Mutating a minibinder against a phage virion morphogenesis protein

A phenylalanine in one of the target's loops lay against side chains from two binder strands, at the heart of a broad hydrophobic site. The target was a phage virion morphogenesis family protein from Planctomycetaceae, possibly a single domain of it, and the binder was an 81-residue minibinder. All structures and binding effects here were computed, and none was measured in an experiment.

Target sequence: MPETIDSTDLNGFLQGIADTVSKPDVPDAMQAALSATKTDLVEGFQTSTAPDGSAWAPLKRPRPPGHNPDPKPLIDFGKLQDSVGYQGADHIEGVTGEGFTLGATVEYAGVHQDGSKKKNIPARPFMGFSEEVLDTAAELTADSIVNQISKL

Starting binder: QLLVRRTDRRGRLFLAAHIHRDGNHFYLAMKPRPPDRSDDREEAERLVRFFHRKLLERSGDSPDVREVLRKLEAYLELLRR

The predicted pose of the binder on its target:
Amino acid sequence: MPETIDSTDLNGFLQGIADTVSKPDVPDAMQAALSATKTDLVEGFQTSTAPDGSAWAPLKRPRPPGHNPDPKPLIDFGKLQDSVGYQGADHIEGVTGEGFTLGATVEYAGVHQDGSKKKNIPARPFMGFSEEVLDTAAELTADSIVNQISKL
Amino acid sequence: QLLVRRTDRRGRLFLAAHIHRDGNHFYLAMKPRPPDRSDDREEAERLVRFFHRKLLERSGDSPDVREVLRKLEAYLELLRR
């Protein structure tokens, strides 16, 4: 037998969709997206790669004695990498169902992110979103919202 | 200084992601994208088509999912005039 949907039921359903998408609440998706972002940023330090996939400029000269002899840029004692990946004095993170924030608060972070002509420091971006992270986060968010819609 | 990146152009329907700066501090922010509050029927149709496709992928024998699919299909039929 065919079933019909009257206009009152359809309007209520459409209002349910509008309510769900107008203030999305996706705590598990946002937590997973934050974790994926931190992992991606930490990996970029290991591969000397900006979040957009471009390679950082190499070091112009070896580090002095007492410093990291591995010529990977931006990894001397690991403070900058730690500030993006791990909780601590130079790291800010917060996550709710409505989103996340991730901050790196090392005082010299800006000169590496943007570079400095005055200091002869090339830009080595280390904060940003890769396409892979954005795709993953969008899929997780959409799946959570679709699950909510499926229960209307 | 504020860097803004919109991500919905590539089919990332429910996500906004931003990079912004406060002095030497850098922040990433990400949040579910709410729809515009305008009466954009094109956006509403796009959302309903998206949910219809995603729920078809999951439709199995669940009566609740099938009822939601019927409602989505009824709306899409009304849009065809």
């Amino acid at each position: 037998m065919p079933e019909t949907i009257d206009s009152t039921d359809l309007n209520g359903f459409l209002q349910g969709i509008a309510d769900t998408v107008s203030k999305p609440d996706v705590p598990d998706a946002m937590q997973a997206a934050l974790s994926a972002t931190k992992t991606d940023l930490v990996e970029g330090f290991q591969t000397s790669t900006a979040p957009d996939g471009s390679a950082w400029a190499p070091l112009k000269r070896p580090r002095p004695p007492g410093h990291n002899p591995d010529p990977k840029p931006l990894i001397d004692f690991g403070k900058l990498q730690d500030s993006v990946g791990y909780q601590g004095a130079d790291h800010i993170e917060g996550v709710t169902g409505e989103g996340f924030t991730l901050g790196a608060t090392v005082e010299y972070a800006g000169v590496h992110q943007d570079g400095s002509k005055k200091k002869n420091i090339p830009a080595r971006p280390f904060m940003g979103f890769s396409e892979e992270v954005l795709d993953t986060a969008a899929e997780l968010t959409a799946d959570s919202i679709v699950n909510q819609i499926s229960k209307l | 200084q504020l860097l803004v990146r919109r991500t919905d152009r590539r089919g990332r329907l429910f996500l906004a992601a931003h990079i912004h700066r406060d002095g030497n501090h850098f922040y990433l922010a990400m949040k579910p994208r709410p729809p515009d509050r305008s009466d954009d029927r094109e956006e509403a149709e796009r959302l309903v088509r998206f949910f219809h496709r995603k729920l078809l992928e999951r439709s199995g024998d669940s009566p609740d999912v099938r009822e939601v699919l019927r409602k989505l299909e009824a709306y899409l039929e009304l849009l065809r005039r």

The binder's third strand paired with the target's sheet, its Phe26, Leu28 and Met30 making backbone hydrogen bonds to target Ala104, Leu102 and Phe100. Binder Ala17, Leu28 and Met30 gathered around that loop phenylalanine, Phe129. The binder's two helices covered the target helices bearing Phe13 and Val146. Each trial mutated the incumbent, the best binder so far.

Trial 1 put phenylalanine in place of Leu15 and methionine in place of Ala17, both on the second strand. The leucine had rested on target Ala137 and Ala138, the alanine on Phe129. Predicted affinity was far lower, and the model could not place the binder reliably. Two larger side chains may have overfilled the space between sheet and target.

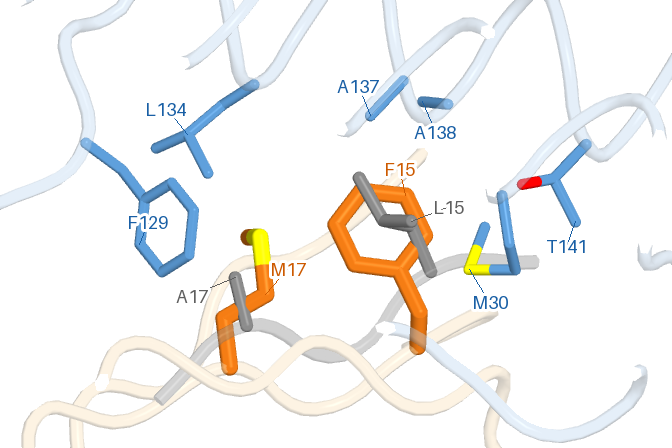
Phenylalanine in place of Leu15 and methionine in place of Ala17, with old side chains gray, new ones orange, and target residues including Phe129, Ala137 and Ala138 blue. The close-ups each come from a single predicted structure, whose polar contacts are dashed; only those that persist from model to model count as bonds in the text.

Trial 2 placed leucine at loop residue Phe14 and, along the first helix, lysine in place of Phe51, leucine in place of Lys54 and asparagine in place of Leu55. Both phenylalanines had touched target Val21 and Ile145, and all three helix residues had met Val146. The variant ranked far worse. No dependable complex emerged, plausibly because charged and polar groups now faced a greasy surface.

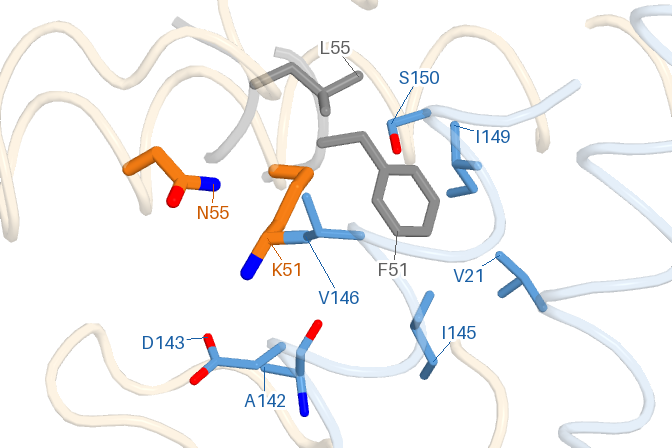
Lysine in place of Phe51 and asparagine in place of Leu55, near target Val21, Ile145 and Val146.

Trial 3 introduced isoleucine in place of both Leu28 and Leu55, aspartate in place of Pro32 and lysine in place of Leu47. On the target, Leu28 had contacted Leu102 and Phe129, Leu55 had met Val146, Pro32 had lain against Pro24 and Val26, and Leu47 had grazed Val21. By the model, binding was far less likely. The binder's position was uncertain, though two new charges beside nonpolar residues seemed a reasonable suspect.

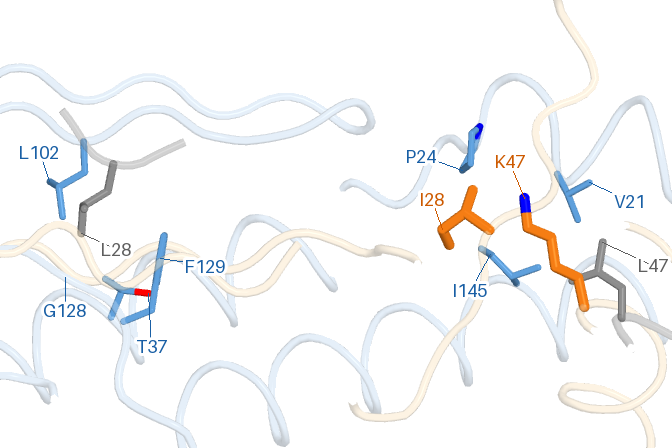
Isoleucine in place of Leu28 and lysine in place of Leu47, overlaid on the earlier pose with target Val21, Leu102 and Phe129.

Trial 4 changed the second helix, with leucine in place of Asp64 and tyrosine in place of Arg70. The originals had only brushed target Ser150 and Ile5, respectively. This design ranked far worse. Leu64 still skimmed Ser150, Tyr70 found no lasting partner, and binder Lys71 lost its contact with target Phe13. These small differences did not readily explain so large a drop.

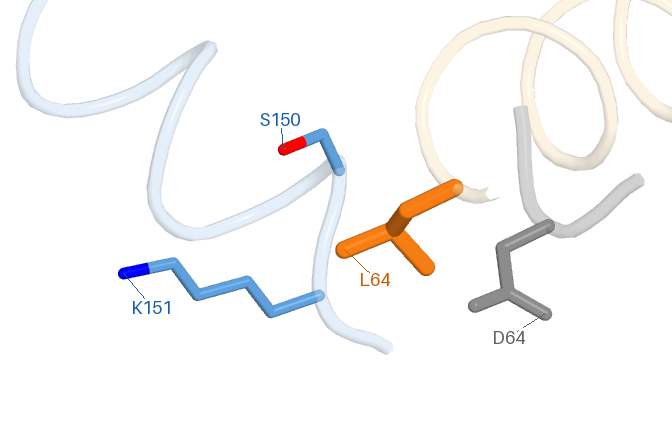
Leucine in place of Asp64, beside target Ser150 and Lys151.

Trial 5 combined glutamine in place of Tyr27, valine in place of Ala29, tyrosine in place of Phe50 and isoleucine in place of Leu72. Tyr27 had covered target Ile92 and Gly103, Ala29 had grazed Thr101 and its neighbors, Phe50 had met Val146, and Leu72 had met Phe13. Predicted affinity was about the same, and the incumbent stayed. Gln27 leaned on target Thr101 and Ile72 kept Phe13, while Val29 and Tyr50 made only glancing contacts, suggesting some latitude at these positions.

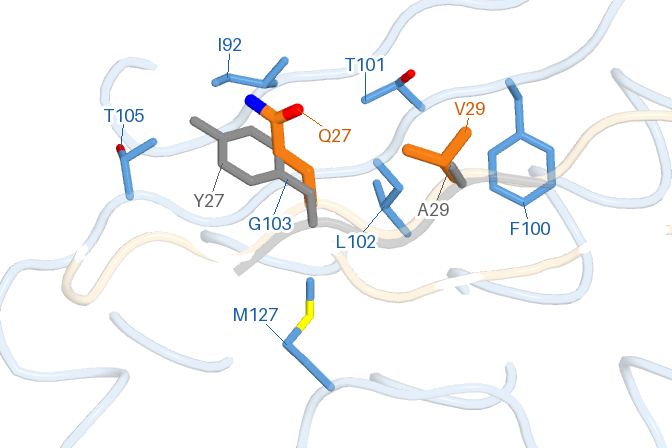
Glutamine in place of Tyr27 and valine in place of Ala29, over target Ile92, Thr101 and Gly103.

Trial 6 brought proline in place of Ile19, glycine in place of Asn24, valine in place of Tyr27 and alanine in place of Val68. Their target partners had been, in order, Gly128, the Glu107 backbone, Ile92 with Gly103, and Phe13 with Ser150. The variant ranked worse. Pro19 and Gly24 lost steady contact, and the other two touched only lightly. Proline, which lacks a backbone amide hydrogen, may also have disturbed the second strand.

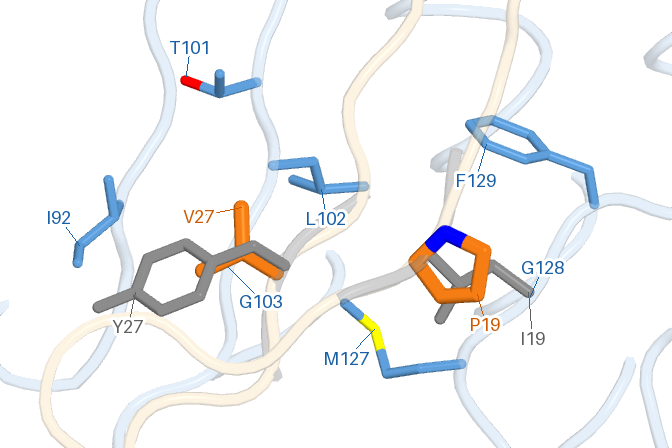
Valine in place of Tyr27 and proline in place of Ile19, with target Ile92, Gly103 and Gly128.

Trial 7 again had glycine in place of Asn24 and valine in place of Tyr27, now with methionine in place of Leu15 and alanine in place of Pro34. Leu15 had sat on target Ala137 and Ala138, and the loop proline had brushed Val21 and Ser22. Predicted affinity was much lower, with no trustworthy arrangement to inspect. Added flexibility in two loops could have contributed.

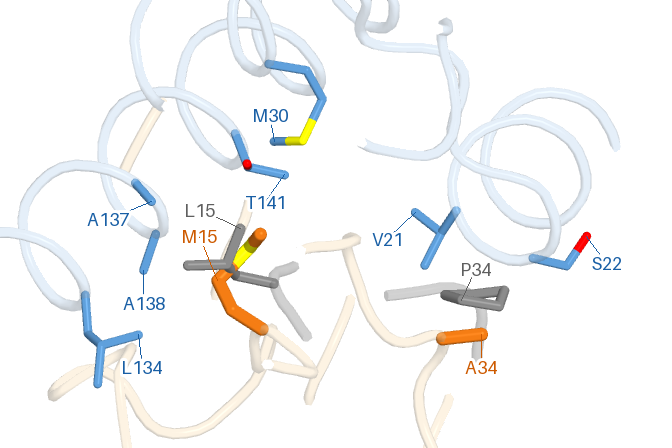
Methionine in place of Leu15 and alanine in place of Pro34, with target Val21, Ser22, Ala137 and Ala138.

Trial 8 used glutamate in place of Arg12, lysine in place of Leu15, aspartate in place of Pro35 and alanine in place of Val68. Arg12 had formed salt bridges with target Glu131 and Asp135, while the others had touched Ala138, Val21 and Phe13, among other residues. The model judged this design far less likely to bind. The binder shifted, all three new charged residues disengaged, and Phe26 lost its backbone bond to target Ala104, though Ala68 retained Ser150. Repulsion between Glu12 and the target's acidic patch probably played a part.

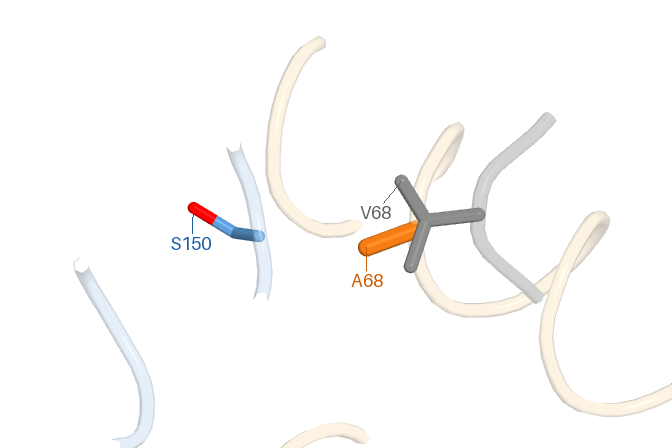
Alanine in place of Val68 beside target Ser150, with the old binder overlaid on the new pose.

Trial 9 set glycine in place of Asn24, isoleucine in place of Met30, serine in place of Pro32 and arginine in place of Lys71. On the target, Asn24 had engaged Glu107, the methionine Phe100 and Phe129, the proline Pro24 and Val26, and the lysine Ile5 and Phe13. It ranked far worse. Without a reliable complex the cause was unclear, although poorer hydrophobic packing along the third strand was plausible.

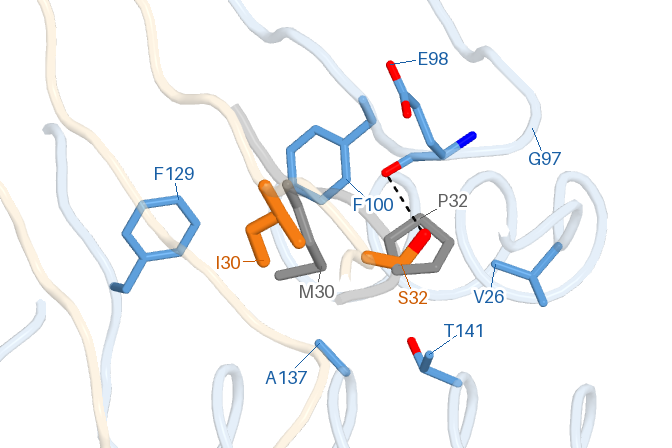
Isoleucine in place of Met30 and serine in place of Pro32, near target Val26, Phe100 and Phe129.

Trial 10 put tyrosine in place of Gly11, phenylalanine in place of both Pro32 and Ala44, and isoleucine in place of Phe51. Gly11 and Ala44 had lacked steady partners, Pro32 had met target Pro24 and Glu98, and Phe51 had covered a patch including Ile17 and Ile149. Predicted affinity was higher, and all four mutations passed into the new incumbent.

Phe32 reached target Val21, Thr141 and Ile145 and added a backbone hydrogen bond to Glu98, extending the strand pairing. From the first helix, Phe44 settled on target Leu14, Ile17 and Ala18. Ile51 retained Ile17 and Ile149, while Tyr11 made no stable contact. The new phenylalanines probably helped by burying more hydrophobic surface, but neither was tested alone.

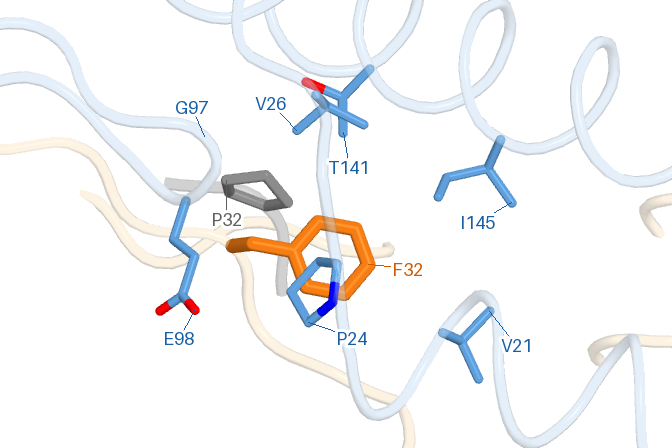
Phenylalanine in place of Pro32, among target Val21, Pro24, Glu98, Thr141 and Ile145.

Trial 11 tried methionine in place of Ala29, which had skimmed target Phe100, Thr101 and Phe129, and alanine in place of Val68, which had touched Phe13 and Ser150. The design ranked better and became the incumbent, carrying both mutations forward. Met29 lay against target Thr101, and Ala68 kept both partners. Elsewhere, binder Arg6 gained a salt bridge to target Asp114, and His25 lost a hydrogen bond to Thr105. Methionine's longer reach may have helped, though the two effects could not be separated.

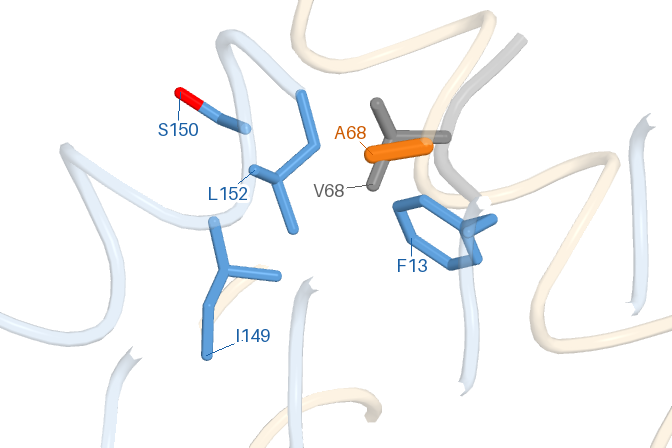
Alanine in place of Val68, with target Phe13, Ile149 and Ser150.

Trial 12 introduced glutamine in place of Arg10 and isoleucine in place of Lys71. In the incumbent, the arginine had paired with target Glu131 and touched Leu134, and the lysine had spanned Ile5 and Phe13. Binding was far less likely, by the model. Gln10 disengaged, Ile71 held only Phe13, and Arg6 lost its salt bridge. Binder Arg9 picked up target Glu131, apparently without making up for the losses.

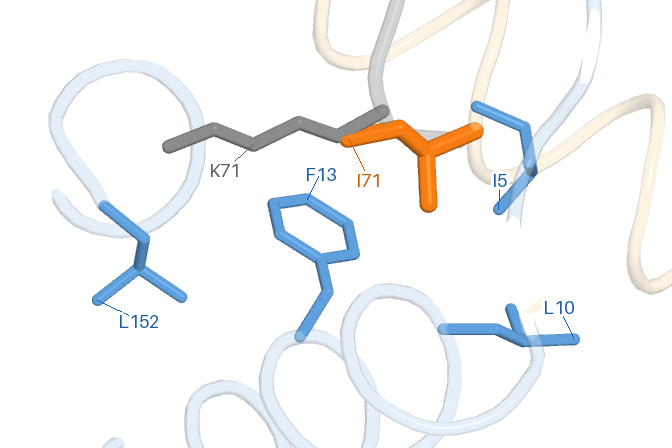
Isoleucine in place of Lys71, near target Ile5, Leu10 and Phe13.

Trial 13 had isoleucine in place of Lys54 and valine in place of Lys71. Lys54 by then formed salt bridges with target Glu139 and Asp143, while Lys71 rested on Ile5 and Phe13. Predicted affinity came out far lower. Ile54 met target Ala142 and Val146, and Val71 met Leu10 and Phe13, but the salt bridges from binder positions 6, 10 and 54 vanished. Nonpolar contact seemed a poor exchange for those charge pairs.

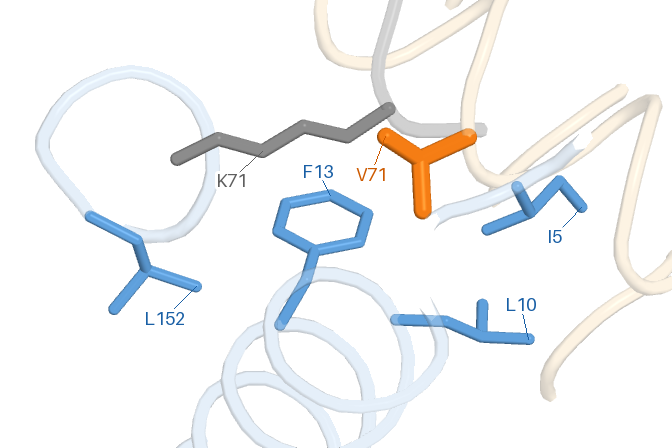
Valine in place of Lys71, near target Ile5, Leu10 and Phe13.

Trial 14 combined valine in place of Ala17, glutamine in place of Phe26, isoleucine in place of Met30 and phenylalanine in place of Leu72. The alanine and methionine had flanked target Phe129, Phe26 had covered a patch including Gly110 and Met127, and Leu72 had touched Phe13. The result ranked far worse. Val17 added target Leu134 and Phe72 added Ile17, but Gln26 lost Gly110 and Ile30 lost Ala137. Both kept their backbone bonds, which pointed toward side-chain fit as the problem.

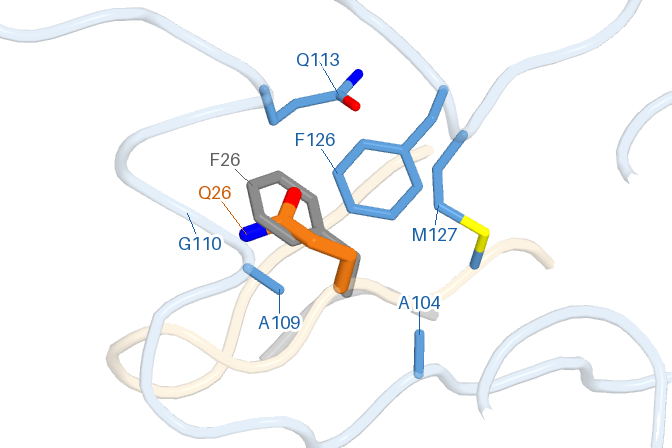
Glutamine in place of Phe26, among target Ala104, Gly110, Gln113 and Met127.

Trial 15 used glutamine in place of His25, isoleucine in place of Leu28, tryptophan in place of Met30 and tyrosine in place of Leu55. His25 had touched target Thr105, the next two had shared Phe129, and Leu55 had met Val146. The model found binding much less likely and gave no convincing placement. Tryptophan's bulk or isoleucine's branching may have crowded the paired strands.

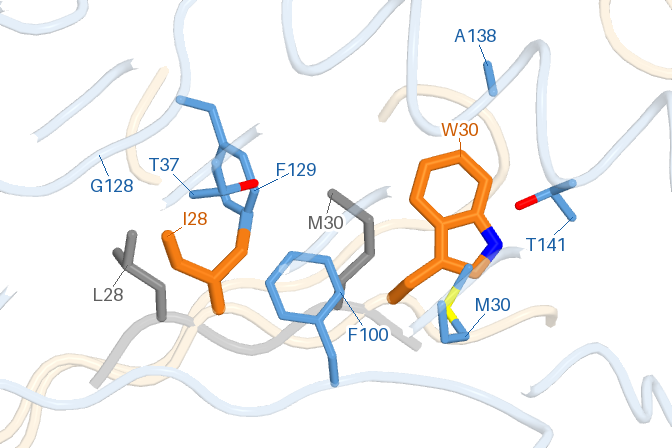
Tryptophan in place of binder Met30 and isoleucine in place of Leu28, with target Phe100, Gly128 and Phe129.

Trial 16 put valine in place of Leu15, which had touched target Ala137, Ala138 and Thr141, and histidine in place of Asn24, which had hydrogen-bonded to the Glu107 backbone. The ranking was essentially unchanged, so the incumbent remained. Val15 gave up only Ala137, and His24 preserved the hydrogen bond. Each replacement apparently did much the same job as the original.

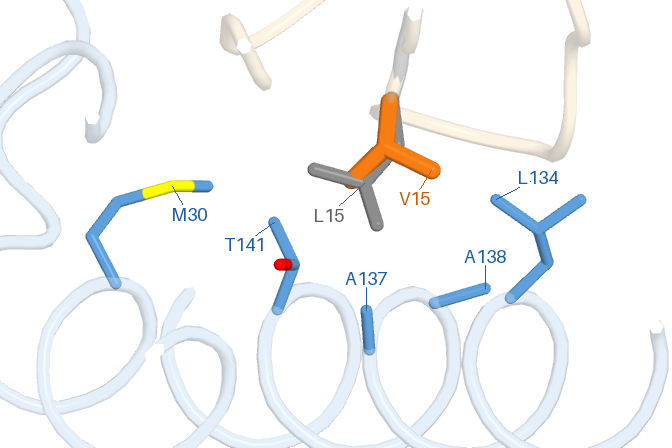
Valine in place of Leu15, against target Ala137, Ala138 and Thr141.

The best design overall came from trial 11. It ranked better than the start and carried Tyr11, Met29, Phe32, Phe44, Ile51 and Ala68 in a confidently predicted complex.

Final binder: QLLVRRTDRRYRLFLAAHIHRDGNHFYLMMKFRPPDRSDDREEFERLVRFIHRKLLERSGDSPDVREALRKLEAYLELLRR

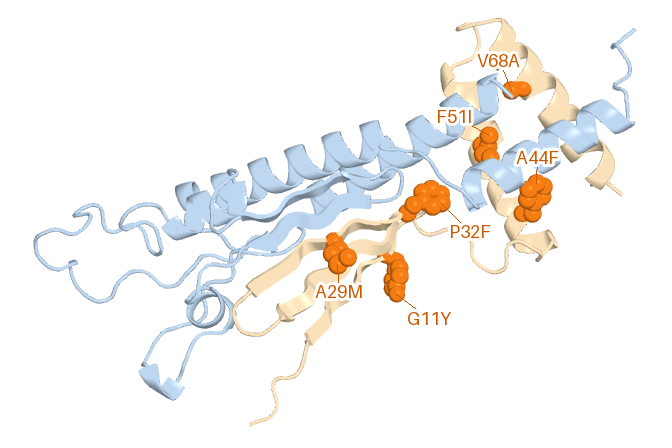
The whole final complex, with the target pale blue, the binder pale orange and the side chains that differ from the start as orange spheres.

For this target, the predictions favored a binder strand paired along target Glu98 to Ala104, presenting hydrophobic Phe26, Leu28, Met30 and Phe32, with Met29 reaching target Thr101. Beside it they favored modest nonpolar side chains, leucine or valine at binder position 15 and alanine at 17, and a hydrogen-bonding asparagine or histidine at 24. On the binder's helices, Phe44, Ile51, Leu55 and Leu72 covered the target's hydrophobic helical surface, while alanine sufficed at 68. Around this core, the preferred design set arginines at 6, 10, 12 and 21 and lysine at 54 against target acids, and kept Lys71 across target Ile5 and Phe13.

The predictions disfavored variants that put charges against nonpolar patches, removed or reversed those salt bridges, enlarged binder positions 15 or 17, or replaced binder Phe26, Leu28, Met30 or Lys71. Every trial changed several residues together, so these preferences were better supported as patterns than as effects of any single mutation.